# Mutating a nanobody against a RelE/ParE family toxin

The target was a type II toxin-antitoxin system RelE/ParE family toxin.

Target sequence: MATVLLHPDVEKKLENLPNDIEDRIRSKLKEAGKNPDRHLKPLKGRDEYSLRIGKRRAIIYWNDQQDELRVLEIDTRDTVYQ

Starting nanobody, numbered sequentially along the chain: QVQLVESGGALVQPGGSLRLSCAASGFTSSSSPMRWYRQAPGKEREWVAGIADDGILKSYEDSVEGRFTISRDDARNTVYLQMNSLKPEDTAVYYCAARLKPGPYGKYLYWGQGTQVTVSS

A model of the two together, with the target as the first chain:
């Protein structure tokens, strides 16, 4: 079971979402922490992983030695409107 | 009724350590996300760290990551902030806050009274 560390920018984005959407995203991140192998997919040619959350995704750095998932970015919908 | 009581604030030299505690009552802290904030004189209150209701999700402001650790002890209904390598810039009143959702539309931070941390050479 890994600790999930959210980048401050990600935390701020989640806090600005409607409660049900925020809760869904946080729940999926928690599930990824419980079973990283089941949820994370490696990004080709990078030291990072992706996590699909519905039609959104998060970019995650997985520190296996310290049992940490560092959530670096999250797609909050349409980048044009952000 | 919901109450949050911070303790552990003190005067400490740069490089020192402190452990802040936030004792919760009137709710089970394991049912609510918990956060630490701080407010330095003349500045706005700023977020420092957060921990999810199950302790799996954590987050830290950039200037404290690697130095501060947020944790929870569900048996004591208490959240902690372990502060290491303290700097004068960390001087502030530190507040514990609970993330409460009293209905489908609201987001609330319920605040404690704060505890003073002073880092002075």
């Amino acid at each position: 079971m890994a600790t999930v560390l959210l980048h401050p920018d990600v935390e701020k984005k989640l806090e600005n979402l409607p409660n049900d959407i925020e809760d869904r995203i946080r729940s999926k991140l928690k599930e990824a922490g419980k079973n990283p192998d089941r949820h994370l997919k490696p990004l080709k040619g990078r030291d990072e992983y992706s996590l699909r959350i519905g039609k959104r995704r998060a970019i995650i750095y997985w520190n296996d030695q310290q049992d940490e998932l560092r959530v670096l970015e999250i797609d909050t919908r349409d980048t044009v409107y952000q | 009724q919901v109450q949050l009581v911070e303790s552990g604030g003190a005067l400490v030299q740069p490089g020192g350590s402190l452990r802040l505690s936030c004792a919760a009552s009137g709710f089970t802290s394991s049912s609510s996300p918990m956060r630490w904030y701080r407010q330095a004189p003349g500045k706005e209150r700023e977020w420092v760290a957060g921990i999810a209701d199950d302790g799996i999700l954590k987050s830290y402001e950039d200037s404290v990551e690697g130095r501060f650790t947020i944790s929870r002890d569900d048996a004591r209904n208490t959240v902690y902030l372990q502060m290491n390598s303290l700097k004068p810039e960390d001087t502030a009143v530190y507040y514990c806050a609970a993330r409460l959702k009293p209905g489908p539309y609201g987001k609330y931070l319920y605040w404690g009274q704060g505890t003073q941390v002073t880092v002075s050479s």

All structures and outcomes here came from prediction, and none from measurement.

## Trial 1: D54->Q

The binder's D54, in CDR2, lay against target K30 and formed a salt bridge with it. With glutamine in its place, computed binding went down sharply. The variant could not be placed reliably on the target, which suggested that a neutral amide was a poor substitute for the negative charge.

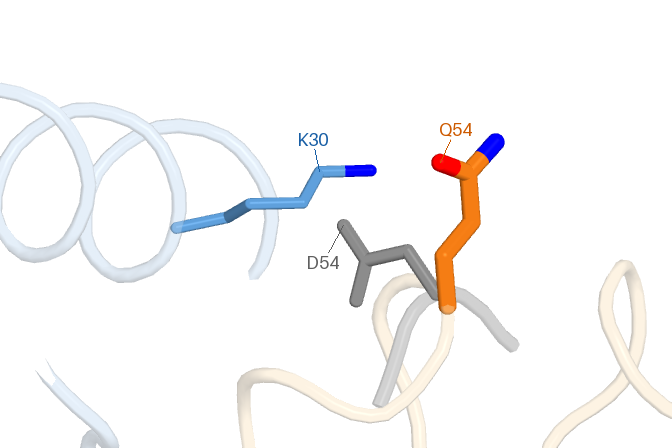
D54->Q is laid onto the earlier pose beside target K30, with the old side chain gray, the new one orange and the target blue. Only one of the repeated predictions is pictured each time, with dashes for its possible hydrogen bonds; only those that persist from model to model count as bonds in the text.

## Trial 2: D54->S/K101->T

This trial changed both D54, the partner of target K30, and CDR3's K101, which touched target N19 and paired with D23. The combination was expected to hurt badly. No dependable binding geometry emerged. Removing two salt bridges was a plausible cause, though their effects could not be separated.

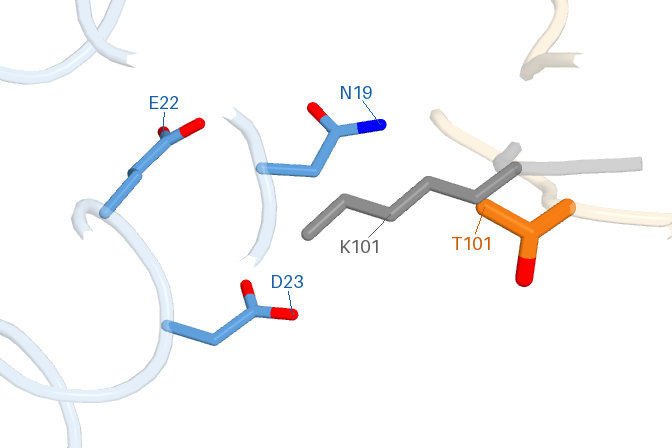
K101->T is overlaid on the earlier pose with target N19, E22 and D23.

## Trial 3: K58->Y

K58 in CDR2 rested against target T3, while its backbone hydrogen-bonded to the backbones of target V4 and L6. Computed binding went down with tyrosine, and the binder's placement became uncertain. Tyrosine can make the same backbone bonds, so the bulky ring or the missing charge was probably responsible.

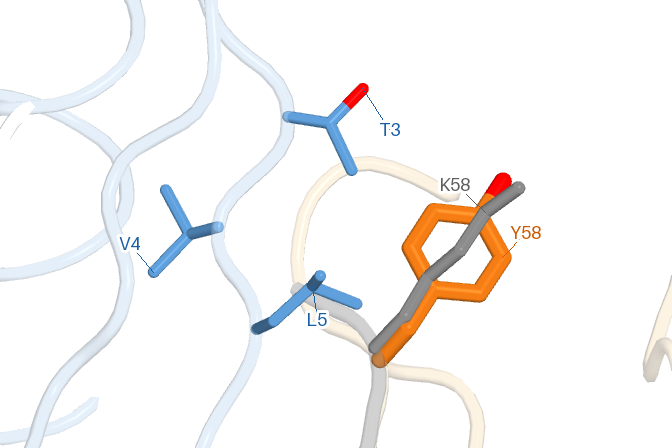
K58->Y is shown with target T3, V4 and L5.

## Trial 4: S29->F/A52->S

Neither S29 in CDR1 nor A52 in CDR2 had a persistent contact with the target. When both were mutated, computed binding went up greatly, and the variant became the current lead.

F29 made no lasting contact, S52 only grazed target K30, and binder S59 gained a hydrogen bond to target E11. These small changes hardly explained so large a gain. Either mutation might have helped to shape its loop.

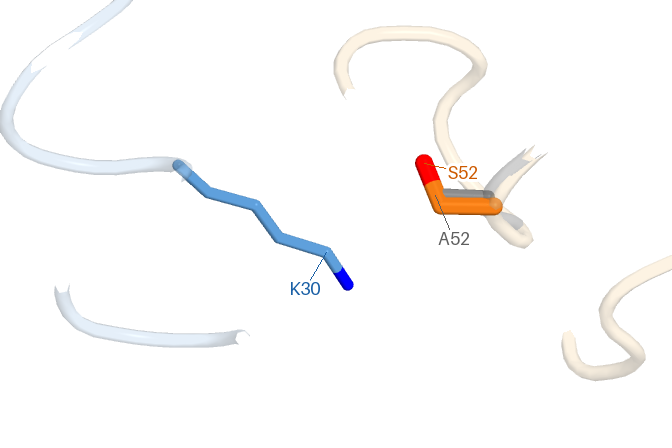
A52->S is shown near target K30.

## Trial 5: L57->V

In the current lead, L57 of CDR2 nestled among target V4, L6, R26, L29 and K30, where a strand meets a helix. Shortening it to valine was expected to hurt. V57 kept the other neighbours but no longer reached R26, and binder I56 lost its packing against target V4 and K30. The pocket apparently suited leucine's longer reach.

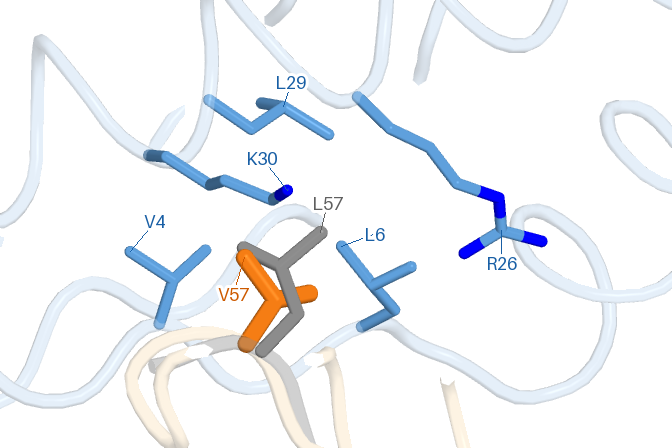
L57->V is shown among target V4, L6, R26, L29 and K30.

## Trial 6: D53->M

Like its neighbour D54, the current lead's D53 formed a salt bridge with target K30. Methionine sent computed binding far down, leaving no trustworthy model of the complex. A nonpolar side chain cannot offset lysine's charge, so this second CDR2 acid probably mattered in its own right.

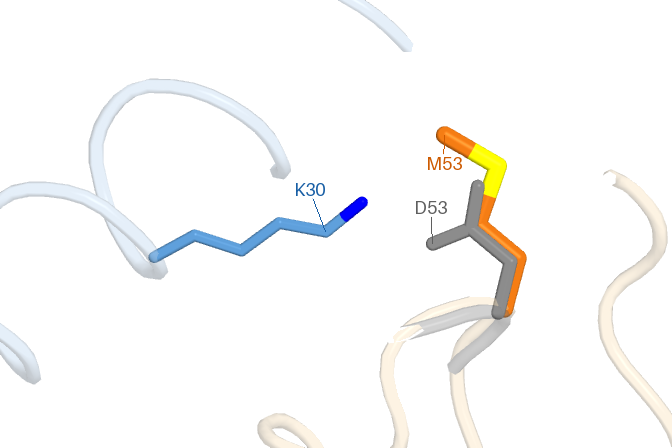
D53->M is shown beside target K30.

## Trial 7: P102->V

P102 sat in CDR3 without consistently touching the target. Valine was expected to help, and it was carried into the current lead.

V102 merely brushed target N19. Meanwhile, binder S59 lost its hydrogen bond to target E11, and the backbone of binder P104 lost one to N19. The contacts did not account for the gain, although removing proline's ring may have relaxed the loop.

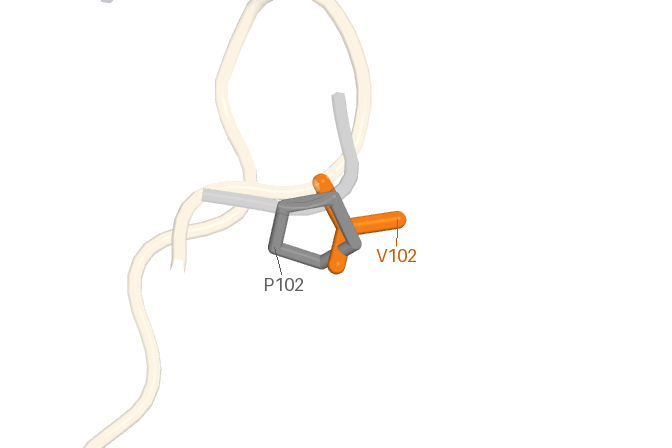
P102->V is shown with no target residue near enough to draw.

## Trial 8: D54->Y

Tyrosine replaced binder D54, which was still paired with target K30. Computed binding went down steeply. Y54 found no stable partner on the target, suggesting that a larger aromatic surface could not make up for the charge.

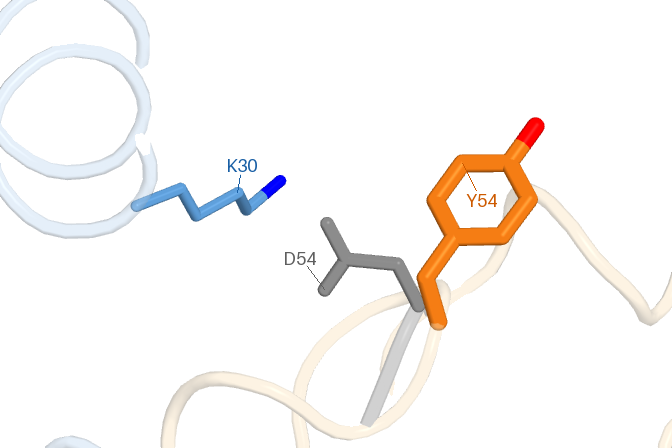
D54->Y is shown with target K30.

## Trial 9: D54->E

This mutation lengthened the same CDR2 acid, the partner of target K30, by one methylene group. Computed binding stayed about level, and the current lead kept aspartate.

E54 formed a salt bridge with target K34 instead. Binder P104 regained a backbone hydrogen bond to target N19, while binder L57 lost contact with target L6. Alongside the neutral replacements, this implied that negative charge mattered more than which lysine it met.

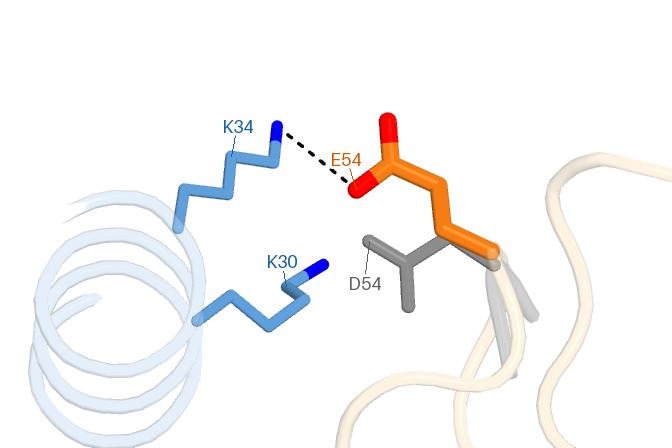
D54->E is shown with target K30 and K34.

## Trial 10: I56->T/S59->G

In CDR2, I56 touched target M1, V4, K30 and K34 and shared a backbone hydrogen bond with V4, while S59 lay against target L6 and E11. Together, the mutations were expected to hurt.

T56 retained only the backbone bond and G59 scarcely reached L6, although binder W47 gained contact with E11. Lost packing was the likely cost, but neither mutation was tested alone.

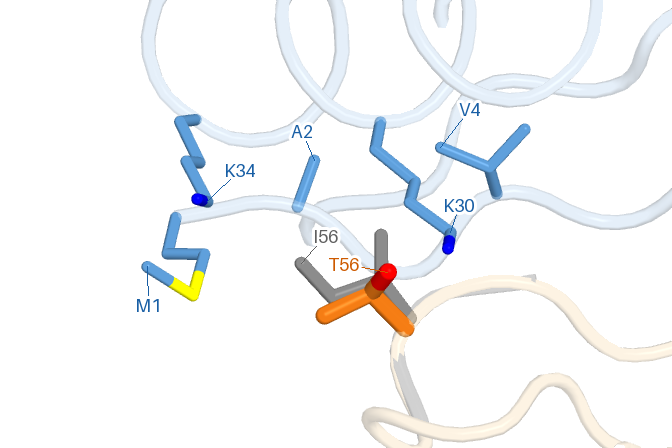
I56->T is shown with target M1, A2, V4, K30 and K34.

## Trial 11: P104->R/K107->H

In CDR3, P104 shared a backbone hydrogen bond with target N19. Binder K107 touched target E15 and N19, hydrogen-bonded to N19 and the L17 backbone, and formed a salt bridge with E22. The double mutation left computed binding about unchanged and was not kept.

H107 lost those contacts. R104, however, kept the backbone bond, added another to N19, lay against target P18 and D20, and paired with D20's charge. Binder R99 was also no longer close to the like-charged target R26. Gains may therefore have offset losses.

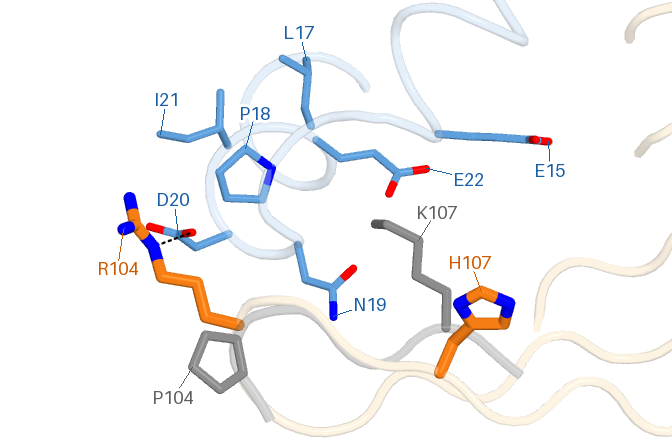
P104->R/K107->H is shown with target E15 and L17 through E22.

## Trial 12: L57->G

Glycine removed the CDR2 side chain that sat among target V4, L6, R26, L29 and K30. A large drop in computed binding followed, and the binder had no well-defined position. Given valine's milder penalty, the cost seemed to grow as the pocket emptied, though added flexibility may have contributed.

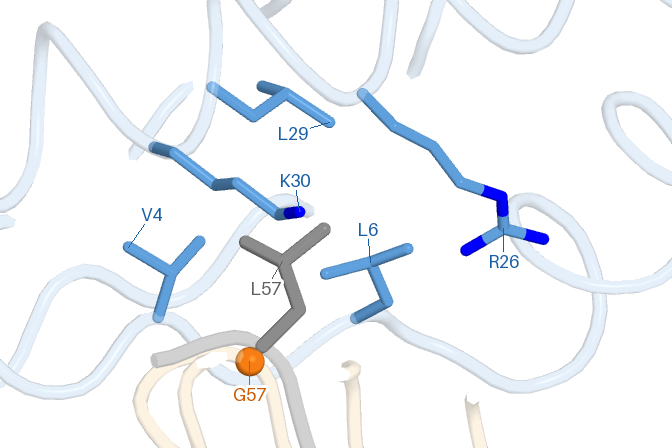
L57->G is overlaid on the earlier pose among target V4, L6, R26, L29 and K30.

## Trial 13: I56->R

Arginine replaced binder I56, which had contacted target M1, V4, K30 and K34. The mutation was expected to hurt. R56 still touched M1 and K34 but lost the other packing and the backbone bond to V4. Its positive charge lay close to K34, so repulsion probably compounded the poorer fit.

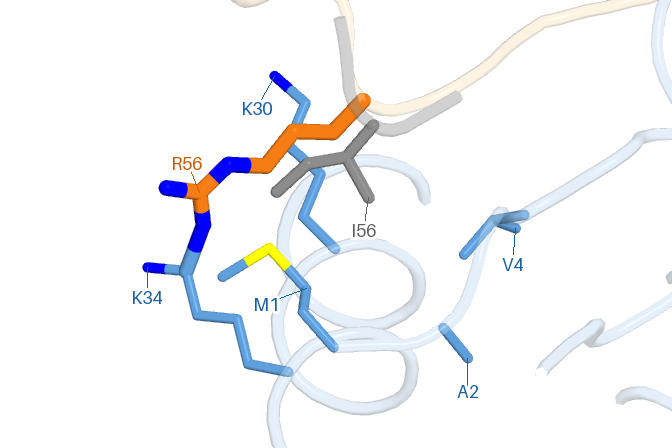
I56->R is shown with target M1, A2, V4, K30 and K34.

## Trial 14: Y105->M

Y105 in CDR3 leaned on target P18. Methionine made little difference to computed binding, and tyrosine stayed in the current lead. M105 also lay against P18, suggesting that nonpolar surface was sufficient without an aromatic ring.

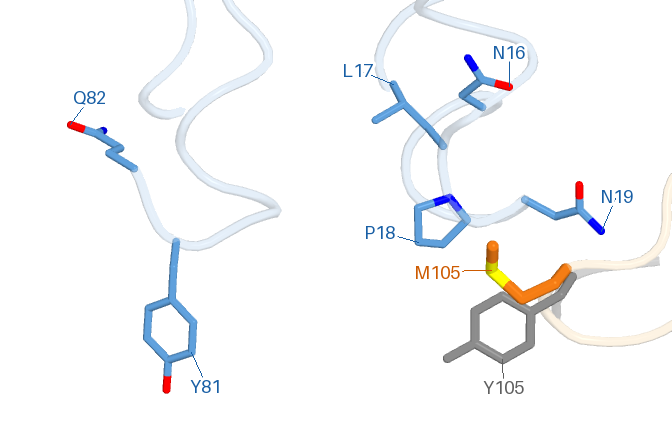
Y105->M is shown with target N16 through N19, Y81 and Q82.

## Trial 15: S59->R

The small S59 of CDR2 fitted against target L6 and E11. With arginine there, computed binding went down heavily, and no reliable complex was predicted. Although arginine could in principle pair with E11, there was probably too little room beside the paired backbones.

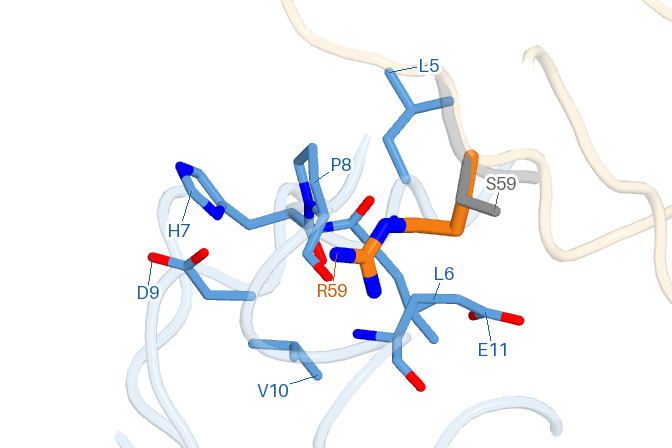
S59->R is overlaid on the earlier pose beside target L5 through E11.

## Trial 16: L100->F

L100 in CDR3 had no sustained contact with the target. Computed binding went up with phenylalanine, and this variant became the current lead. F100 had no sustained contact either, so the interface offered no explanation. Better packing within the binder was one possibility.

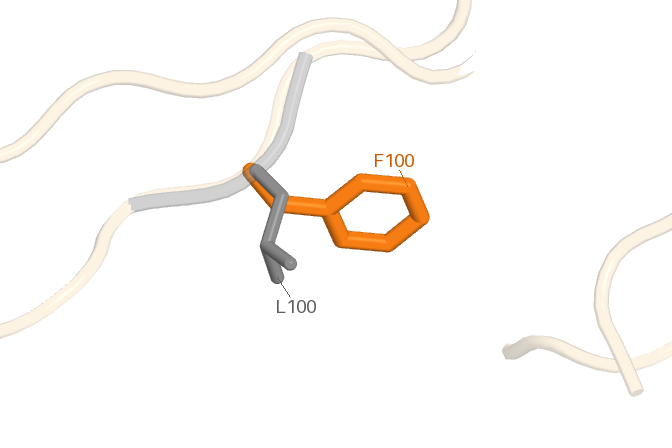
L100->F is shown with no target residue within drawing distance.

## Trial 17: V102->Q/P104->Y

In CDR3, V102 lightly touched target N19, and P104 bonded to its backbone. Mutating both was expected neither to help nor to hurt appreciably, so the current lead stood.

Q102 still only grazed N19. Y104 kept the backbone bond, added another to N19 and met target P18, while binder Y105 gained contact with target L17. This part of the loop seemed tolerant, with extra contacts bringing no evident benefit.

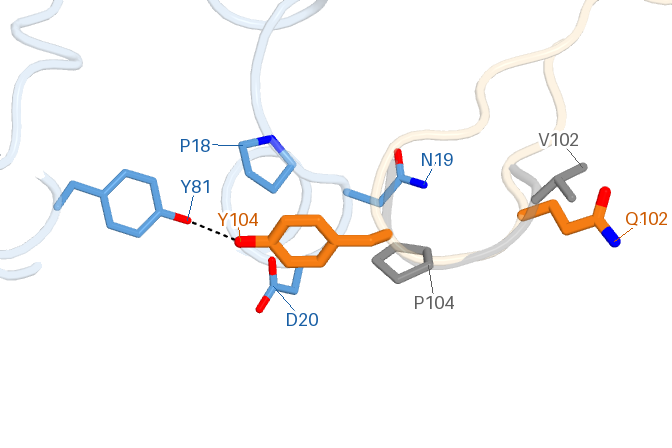
V102->Q/P104->Y is shown with target P18, N19, D20 and Y81.

## The final design and what the predictions favored

The best design came from trial 16 and carried S29->F/A52->S/L100->F/P102->V. Its computed binding was far above that of the starting nanobody.

Final sequence: QVQLVESGGALVQPGGSLRLSCAASGFTFSSSPMRWYRQAPGKEREWVAGISDDGILKSYEDSVEGRFTISRDDARNTVYLQMNSLKPEDTAVYYCAARFKVGPYGKYLYWGQGTQVTVSS

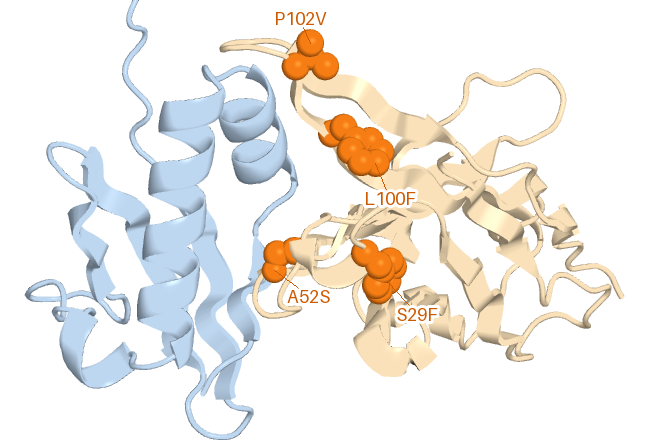
The final complex shows the target in pale blue, the binder in pale orange and the side chains that differ from the start as orange spheres.

The retained mutations made little direct contact and may have acted through loop shape. CDR2 appeared to carry the interface, with the backbones of I56 and K58 pairing with the target strand at V4 and L6. Around that pairing, the predictions favored sizeable aliphatic side chains at binder positions 56 and 57, lysine over tyrosine at 58, and a small serine at 59. They also favored acids at 53 and 54, facing the target's K30 and K34 patch.

CDR3 supplied the opposite charge, with R99, K101 and K107 meeting the target's acidic E15, E22 and D23 while the loop's backbone bonded to target N19. It accepted methionine at 105, and the loss of K107 when R104 supplied another salt bridge. In CDR2, the predictions argued against neutralizing either acid, shrinking L57, placing a positive charge at 56 or crowding position 59.